Shaping a nanobody against a bacterial dGTPase

Our target is deoxyguanosinetriphosphate triphosphohydrolase from Escherichia coli.

Here is the target sequence we work with: MFSHPDVEQLELQGYRVISGLLEIYRPLLSLSLSDFTELVEKERVKRFPIESRLFHKLSTRHRLAYVEAVSKLPSDSPEFPLWEYYYRCRLLQDYISGMTDLYAWDEYRRLMAVEQ

And here is the starting nanobody, numbered sequentially along its chain: DVQLVESGGGLVQPGGSLRLSCAASGRTFSYLKMGWFRQAPGKAREFVVAIDPVGDTPDAVSLEGRFTISRDNAKNTVYLQINSLRPEDTAVYYCASLRLFANGRSATESDVRYWGQGTLVTVSS

Folding the sequences together gives this model.
Amino acid sequence: MFSHPDVEQLELQGYRVISGLLEIYRPLLSLSLSDFTELVEKERVKRFPIESRLFHKLSTRHRLAYVEAVSKLPSDSPEFPLWEYYYRCRLLQDYISGMTDLYAWDEYRRLMAVEQ
Amino acid sequence: DVQLVESGGGLVQPGGSLRLSCAASGRTFSYLKMGWFRQAPGKAREFVVAIDPVGDTPDAVSLEGRFTISRDNAKNTVYLQINSLRPEDTAVYYCASLRLFANGRSATESDVRYWGQGTLVTVSS
């Protein structure tokens, strides 16, 4: 039932890395609907250089899933911004959760080094 | 930036058919909502039909089912099949890319990100 201390340490480090990745990618969640969808359409927007660099990290498969979901939403619905934001959150969550522990660890380290 | 180039316009008899093509540049084509607009002489440019980035279209086709949009993301190309042509369909037809959240049933020019140059379709009576 009890885990070995080294295993518990690795699990805690993995949890911190995933949480750290979510915080690093938060700028994509902070963009307005119009600005984020412009970024999706153009892949780079000079006004948002950090967000563009983060967006480039997302895989093509995850980006296409977001685009498919949002393009089918009724755009005249008052709930459209809520559903777009839900799918935007799903995009990040699915990308980060699809990483292996070693990949996530390496990516977190690279992103922290670039930002410093 | 995306560049759009239409082709396939021409002179057609009433009741005939045409297939317009729109070649797109760039690597973002598969993320773009695409559409067609048209402008008859002396009239405002009007929305015809749109297609989602992954190829789904609304069941309702524009103009009594006579206009059908399709896309081939591998070739970066959008098509407009125009059947049962009437003289009132005479217009310059424009390919356009739309904002992702544009309404695919009722888009306006304010929803357009990039315009093509247009291709003329003339239906002689």
């Amino acid at each position: 039932m009890f885990s070995h201390p080294d295993v518990e340490q690795l699990e805690l480090q993995g949890y911190r890395v995933i949480s750290g990745l979510l915080e690093i990618y938060r700028p994509l969640l902070s963009l307005s609907l119009s600005d984020f969808t412009e970024l999706v359409e153009k892949e780079r927007v000079k006004r948002f250089p950090i967000e563009s660099r983060l967006f480039h990290k997302l895989s093509t498969r995850h980006r296409l899933a977001y685009v498919e979901a949002v393009s089918k939403l009724p755009s005249d619905s008052p709930e459209f911004p809520l559903w777009e934001y839900y799918y935007r959150c799903r995009l990040l969550q699915d990308y980060i959760s699809g990483m292996t522990d070693l990949y996530a660890w390496d990516e977190y380290r690279r992103l922290m080094a670039v930002e410093q | 930036d995306v560049q759009l180039v239409e082709s396939g316009g021409g002179l057609v008899q009433p009741g005939g058919s045409l297939r317009l093509s729109c070649a797109a540049s760039g690597r973002t084509f598969s993320y773009l909502k695409m559409g067609w607009f048209r402008q008859a002489p002396g009239k405002a440019r009007e929305f015809v039909v749109a297609i989602d980035p992954v190829g789904d279209t609304p069941d309702a086709v524009s103009l009594e089912g006579r206009f059908t949009i399709s896309r081939d993301n591998a070739k970066n190309t959008v098509y407009l099949q125009i059947n049962s042509l009437r003289p009132e369909d005479t217009a310059v037809y424009y390919c356009a890319s739309l904002r992702l959240f544009a309404n695919g049933r009722s888009a306006t020019e304010s929803d357009v990100r990039y315009w093509g140059q247009g291709t003329l379709v003339t239906v002689s009576s």

Every structure and binding effect we discuss is a computed prediction, and none has been measured.

We begin with two swaps in the binder's CDR3, Leu100Arg and Ala102His. This variant is predicted to bind far less strongly than the starting design. Leu100 lies against the target's Thr37, Glu41, Val67 and Val70, with a backbone hydrogen bond to Glu41, while Ala102 only grazes the target's Ser75. The variant has no reliable pose, so we cannot inspect new contacts. Putting a charge among those valines is plausibly costly, but the swaps come together and we cannot divide the blame. The starting design remains the current lead.

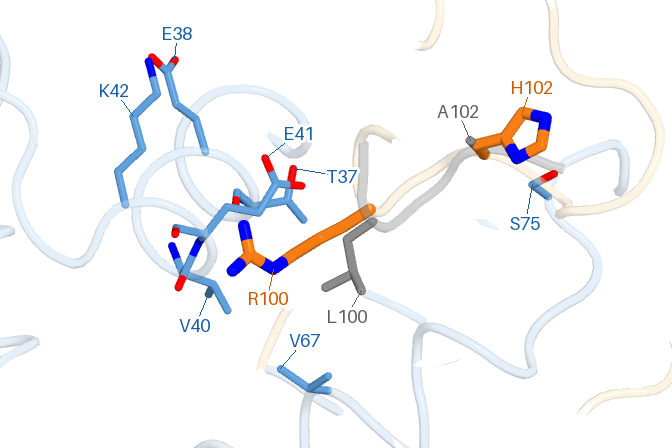
Leu100Arg and Ala102His are laid onto the earlier pose near target Thr37, Glu41, Val67 and Ser75, with old side chains gray, new ones orange and target residues blue. Here and below, any dashes link polar atoms that lie close in one sampled model; the text follows the consensus of the predictions, so the two can differ.

Next come Leu32Phe in CDR1 and Arg99Tyr in CDR3. When these are introduced, predicted binding declines sharply. Both original residues face the target's Glu41, Leu32 resting on it and Arg99 just reaching it, and the variant cannot be placed with confidence. Two aromatic rings may crowd that glutamate, and we also lose a positive charge near it. Either swap could be responsible, and neither is kept.

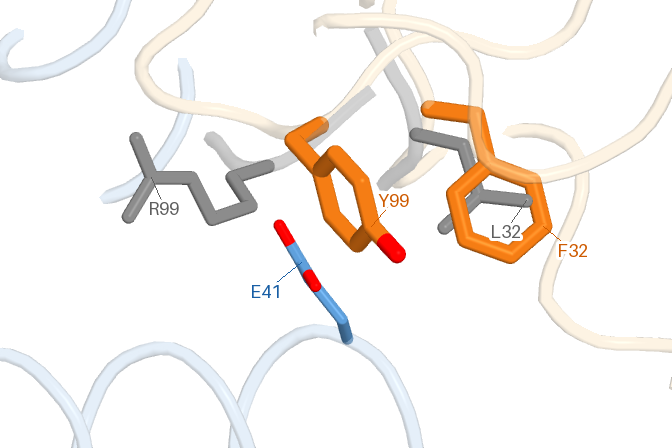
Leu32Phe and Arg99Tyr are shown with target Glu41.

Now take Tyr31Phe, in CDR1. With the current lead as the baseline, it raises predicted affinity. The ring sits against the target's Arg63, Leu64 and Val67 both before and after, and all we remove is a hydroxyl. Leucine, valine and the carbon stem of an arginine make a greasy surface, which probably suits a ring with no polar group to satisfy. Elsewhere, the binder's Thr28 picks up the target's Lys42, and the binder's Phe101 picks up the target's Ser34. We carry Phe31 forward.

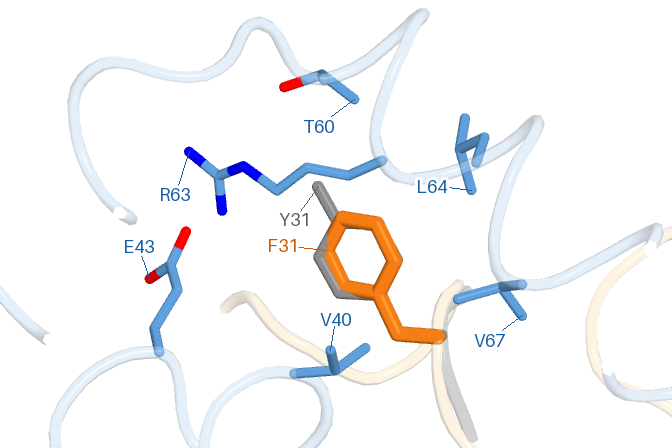
Tyr31Phe is shown with target residues including Arg63, Leu64 and Val67.

One position along, we try Leu32Lys. If this swap is introduced, the computed verdict is severe impairment. You might expect a lysine to pair with the target's Glu41, on which Leu32 rests, yet no dependable pose emerges. Perhaps this spot needs compact nonpolar packing more than an opposite charge. That reading also fits the earlier variant with phenylalanine here, although that one had a second swap. Leu32 stays.

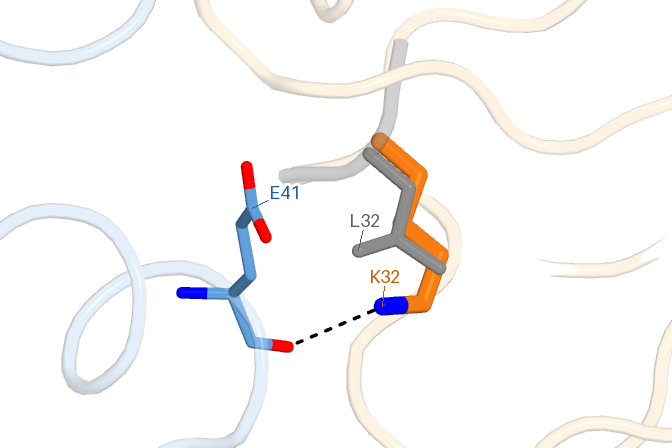
Leu32Lys is shown with target Glu41.

Back in CDR3, the next step is Phe101His. In the modelled complex, this variant is predicted to bind less favorably than the current lead. Phe101 covers the target's Leu33, Ser34, Thr37 and Phe80, and its backbone hydrogen-bonds to Ser75. Histidine holds on to Phe80 alone. A smaller, more polar ring appears to be a poor partner for this largely hydrophobic patch, so we set it aside.

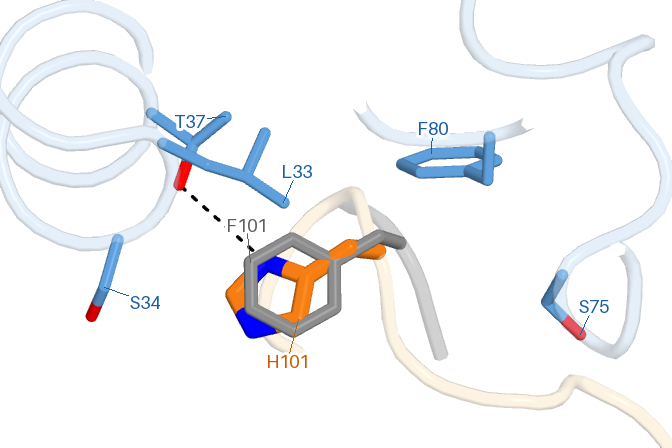
Phe101His is shown with target Leu33, Ser34, Thr37, Ser75 and Phe80.

Further along that loop we have Asn103Gln. The prediction is that it likely makes the nanobody a looser binder. Asn103 forms a backbone hydrogen bond with the target's Ser75, whereas glutamine merely brushes Ser75 and Asp76. The binder's Phe101 also loses the target's Ser34, though the binder's Val54 gains the target's Val67. Since the amide chemistry is the same, the extra methylene may be nudging the loop out of position. We keep the asparagine.

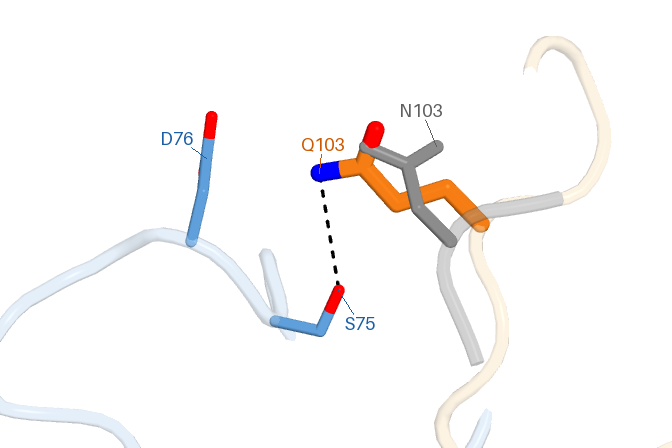
Asn103Gln is shown with target Ser75 and Asp76.

Now consider Leu98Asp, also in CDR3. It seems that this variant's computed binding is much weaker than the current lead's. Leu98 makes only glancing contact with the target's Glu41, and with aspartate there is no trustworthy pose. So slight a contact hardly explains so large a loss. The new negative charge may repel Glu41, or the leucine may be supporting the shape of its own loop. The swap is dropped.

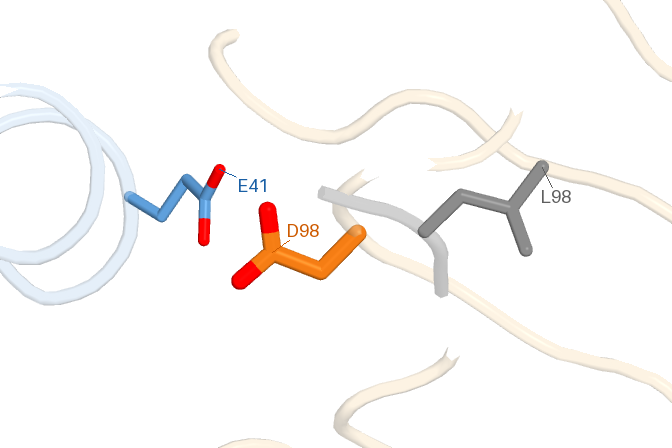
Leu98Asp is laid onto the earlier design's pose beside target Glu41.

We return to position 100 with Leu100Trp. When it goes into the current lead, modelled binding falls steeply. Here the leucine fits among the target's Thr37, Val67 and Val70 while its backbone bonds to Glu41, and the tryptophan variant finds no convincing placement. Tryptophan is hydrophobic too, so the likely trouble is size. Together with the arginine variant, this suggests a snug site with little room for anything bigger. Leu100 is retained.

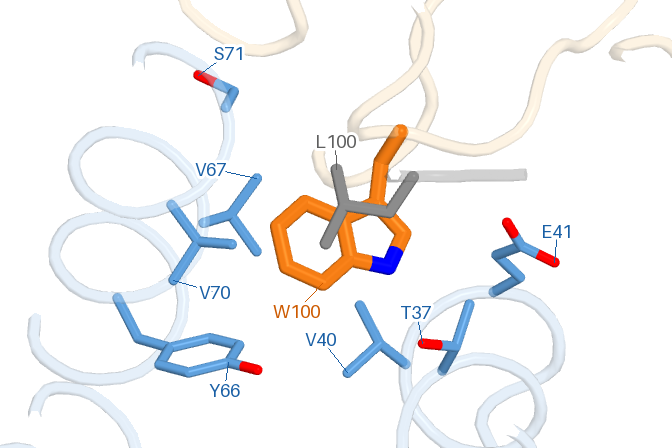
Leu100Trp is shown with target residues including Thr37, Glu41, Val67 and Val70.

The next step pairs Phe31Trp in CDR1 with Asp56Thr in CDR2. Compared with the current lead, the pair lowers expected affinity a great deal. Phe31 lies on the target's Arg63, Leu64 and Val67, and Asp56 forms a salt bridge with its Lys72. The variant's pose is too uncertain to read. The larger ring may not fit, and threonine has no charge to offer the lysine, but we cannot tell which matters more. Neither swap goes forward.

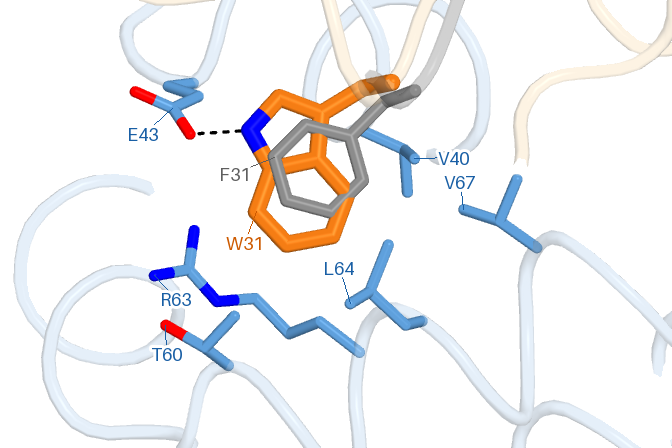
Phe31Trp is shown with target residues including Arg63, Leu64 and Val67.

Then we have Arg99Lys, in CDR3. If we introduce it, the predicted verdict is essentially no change. Arginine and lysine each only skim the target's Glu41, and although the binder's Phe101 loses Leu33 on the target, that makes little difference. The guanidinium group appears dispensable, at least while a positive charge remains. The current lead keeps Arg99.

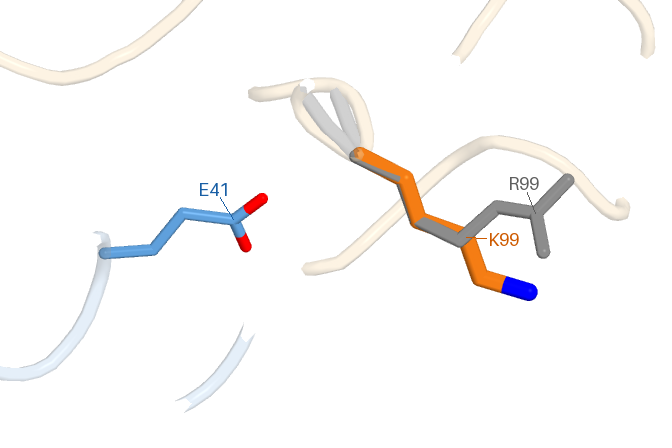
Arg99Lys is shown with target Glu41.

Over in CDR2, we try Asp52Asn. In complex with the target, this variant is predicted to bind more favorably than the current lead. Both side chains rest on the target's Ser71, and the binder's Asn103 actually loses its backbone bond to Ser75, so the contacts alone do not explain the gain. One possibility is that a neutral amide is easier to bury than a carboxylate, particularly on a helix that also carries the target's Glu68. Asn52 joins the current lead.

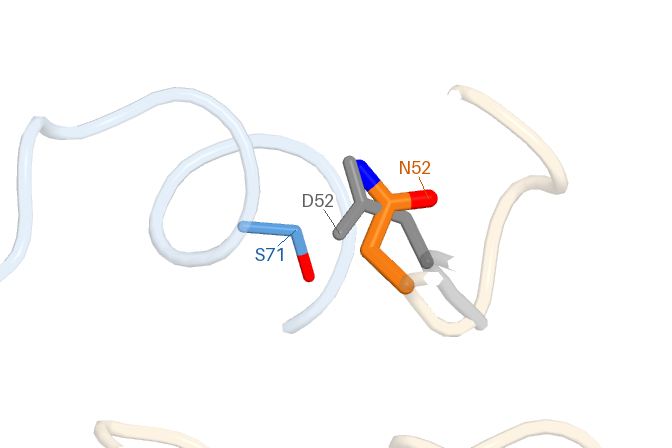
Asp52Asn is shown with target Ser71.

From there we test Asn103Lys in CDR3. As modelled, it likely leaves the binder neither tighter nor looser. Asn103 now only grazes the target's Ser75 and Asp76, and lysine settles against Asp76 without a salt bridge being seen. Why is lysine tolerated when glutamine was not? The background has changed, and with the Ser75 bond already gone there may be less to lose. We stay with Asn103.

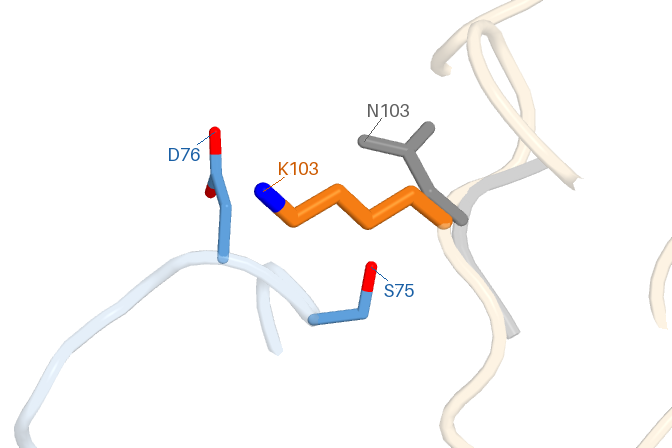
Asn103Lys is shown with target Ser75 and Asp76.

Now we combine Ser30Asp in CDR1 with Phe101Leu in CDR3. It seems that this variant's predicted binding is stronger than the current lead's. Position 30 has only a faint contact with the target's Leu64, whichever residue it holds. Leu101 covers the same Leu33, Ser34, Thr37 and Phe80 as the phenylalanine did, so that patch does not appear to need a ring. Next door, the binder's Leu100 gives up the target's Val67 and gains Val40 and Glu41. The loop may be seating better, or the aspartate may help through charge, but neither swap is tested alone. Both are carried forward.

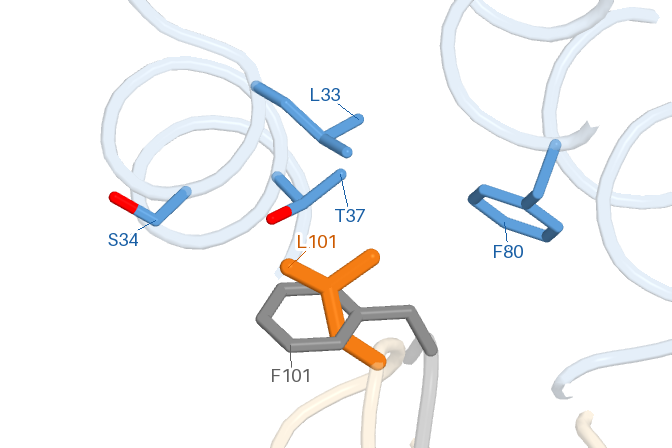
Phe101Leu is shown with target Leu33, Ser34, Thr37 and Phe80.

We go back to CDR2 for Pro53Thr. When it is introduced, computed binding drops a long way. Threonine keeps proline's contact with the target's Val67 and even adds a hydrogen bond to Ser71. Over in CDR1, however, the binder's Thr28 loses its hydrogen bond to the backbone of the target's Glu41. Proline restricts the backbone, and removing it may loosen the loop and shift how the nanobody sits. A new hydrogen bond, then, need not mean a better design. Pro53 stays.

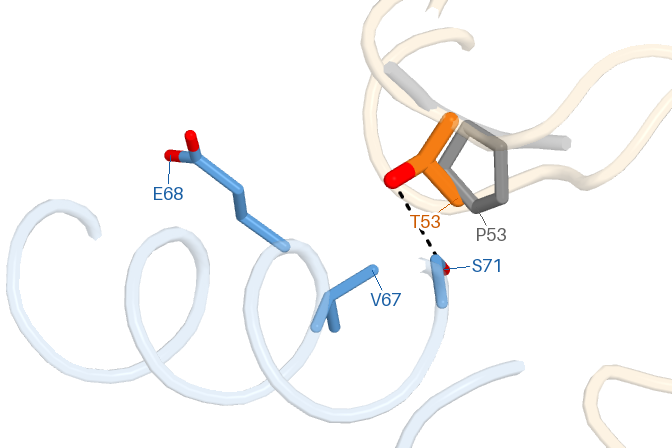
Pro53Thr is shown with target Val67, Glu68 and Ser71.

Next we make Leu101Phe and Arg113Leu, both in CDR3. Taking the current lead as the baseline, they keep predicted affinity about where it is. The restored phenylalanine reaches the target's Ser34 and Phe80 but misses Leu33 and Thr37. Arg113 lies on the target's Glu38 and forms a salt bridge with Glu41, though it is also close to the like-charged Lys42. Leucine simply leans on Glu41, shedding both the attraction and the repulsion. Meanwhile, the binder's Arg99 gains hydrogen bonding to the target's Ser34, and Thr28 gains contact with Lys42. These gains and losses may cancel, and we adopt neither swap.

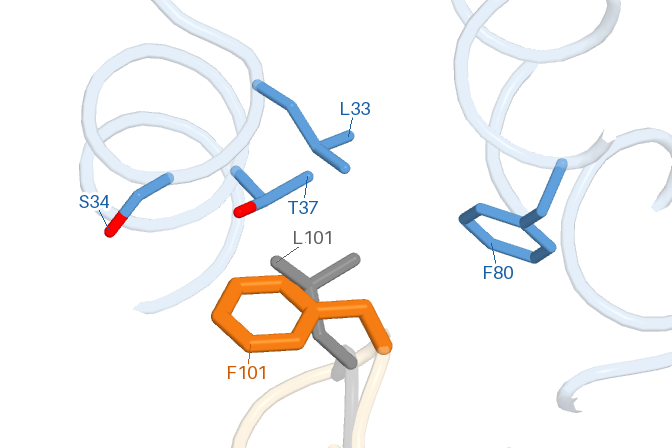
Leu101Phe is shown with target Leu33, Ser34, Thr37 and Phe80.

That leaves our best design, which carries Ser30Asp, Tyr31Phe, Asp52Asn and Phe101Leu. It is predicted to bind far better than the start, with a confidently modelled interface in which Asn52 also hydrogen-bonds to the backbone of the target's Ser71.

Here is its sequence: DVQLVESGGGLVQPGGSLRLSCAASGRTFDFLKMGWFRQAPGKAREFVVAINPVGDTPDAVSLEGRFTISRDNAKNTVYLQINSLRPEDTAVYYCASLRLLANGRSATESDVRYWGQGTLVTVSS

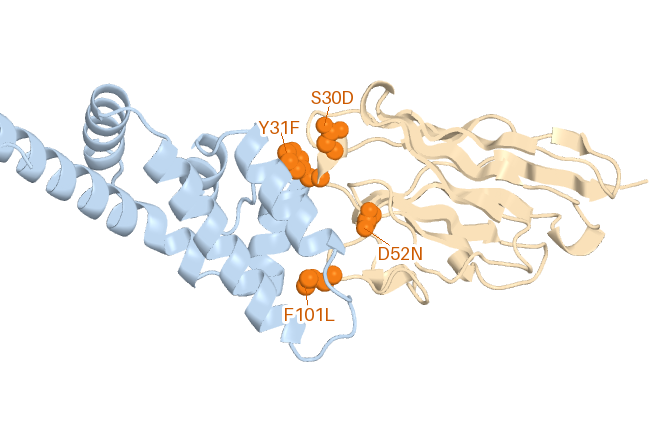
The whole final complex has the target in pale blue, the binder in pale orange and the side chains that differ from the start as orange spheres.

So what does this target want? The predictions favor nonpolar side chains of the right size at the heart of the interface. That means phenylalanine at binder position 31, against the target's Arg63, Leu64 and Val67, and leucine at 100, against Thr37, Val40 and Glu41. Position 101 needs a hydrophobic residue for Leu33, Ser34, Thr37 and Phe80, with leucine in the best design and phenylalanine also workable. In CDR2, the predictions favor a neutral asparagine at 52 beside the target's Ser71, and proline at 53 against Val67.

Around the target's Glu41, the favored design keeps leucines at 32 and 98, hydrogen bonds from Thr28 and the Leu100 backbone, and the Arg113 salt bridge, though that bridge may be replaceable. Positions 99 and 103 can take lysine, but without predicted benefit. The predictions argue against charge at 32 or 98, extra bulk at 100, histidine at 101 and threonine at 53, and, on the earlier background, glutamine at 103. Tryptophan at 31 and the loss of Asp56 deserve caution too, although we only see them together.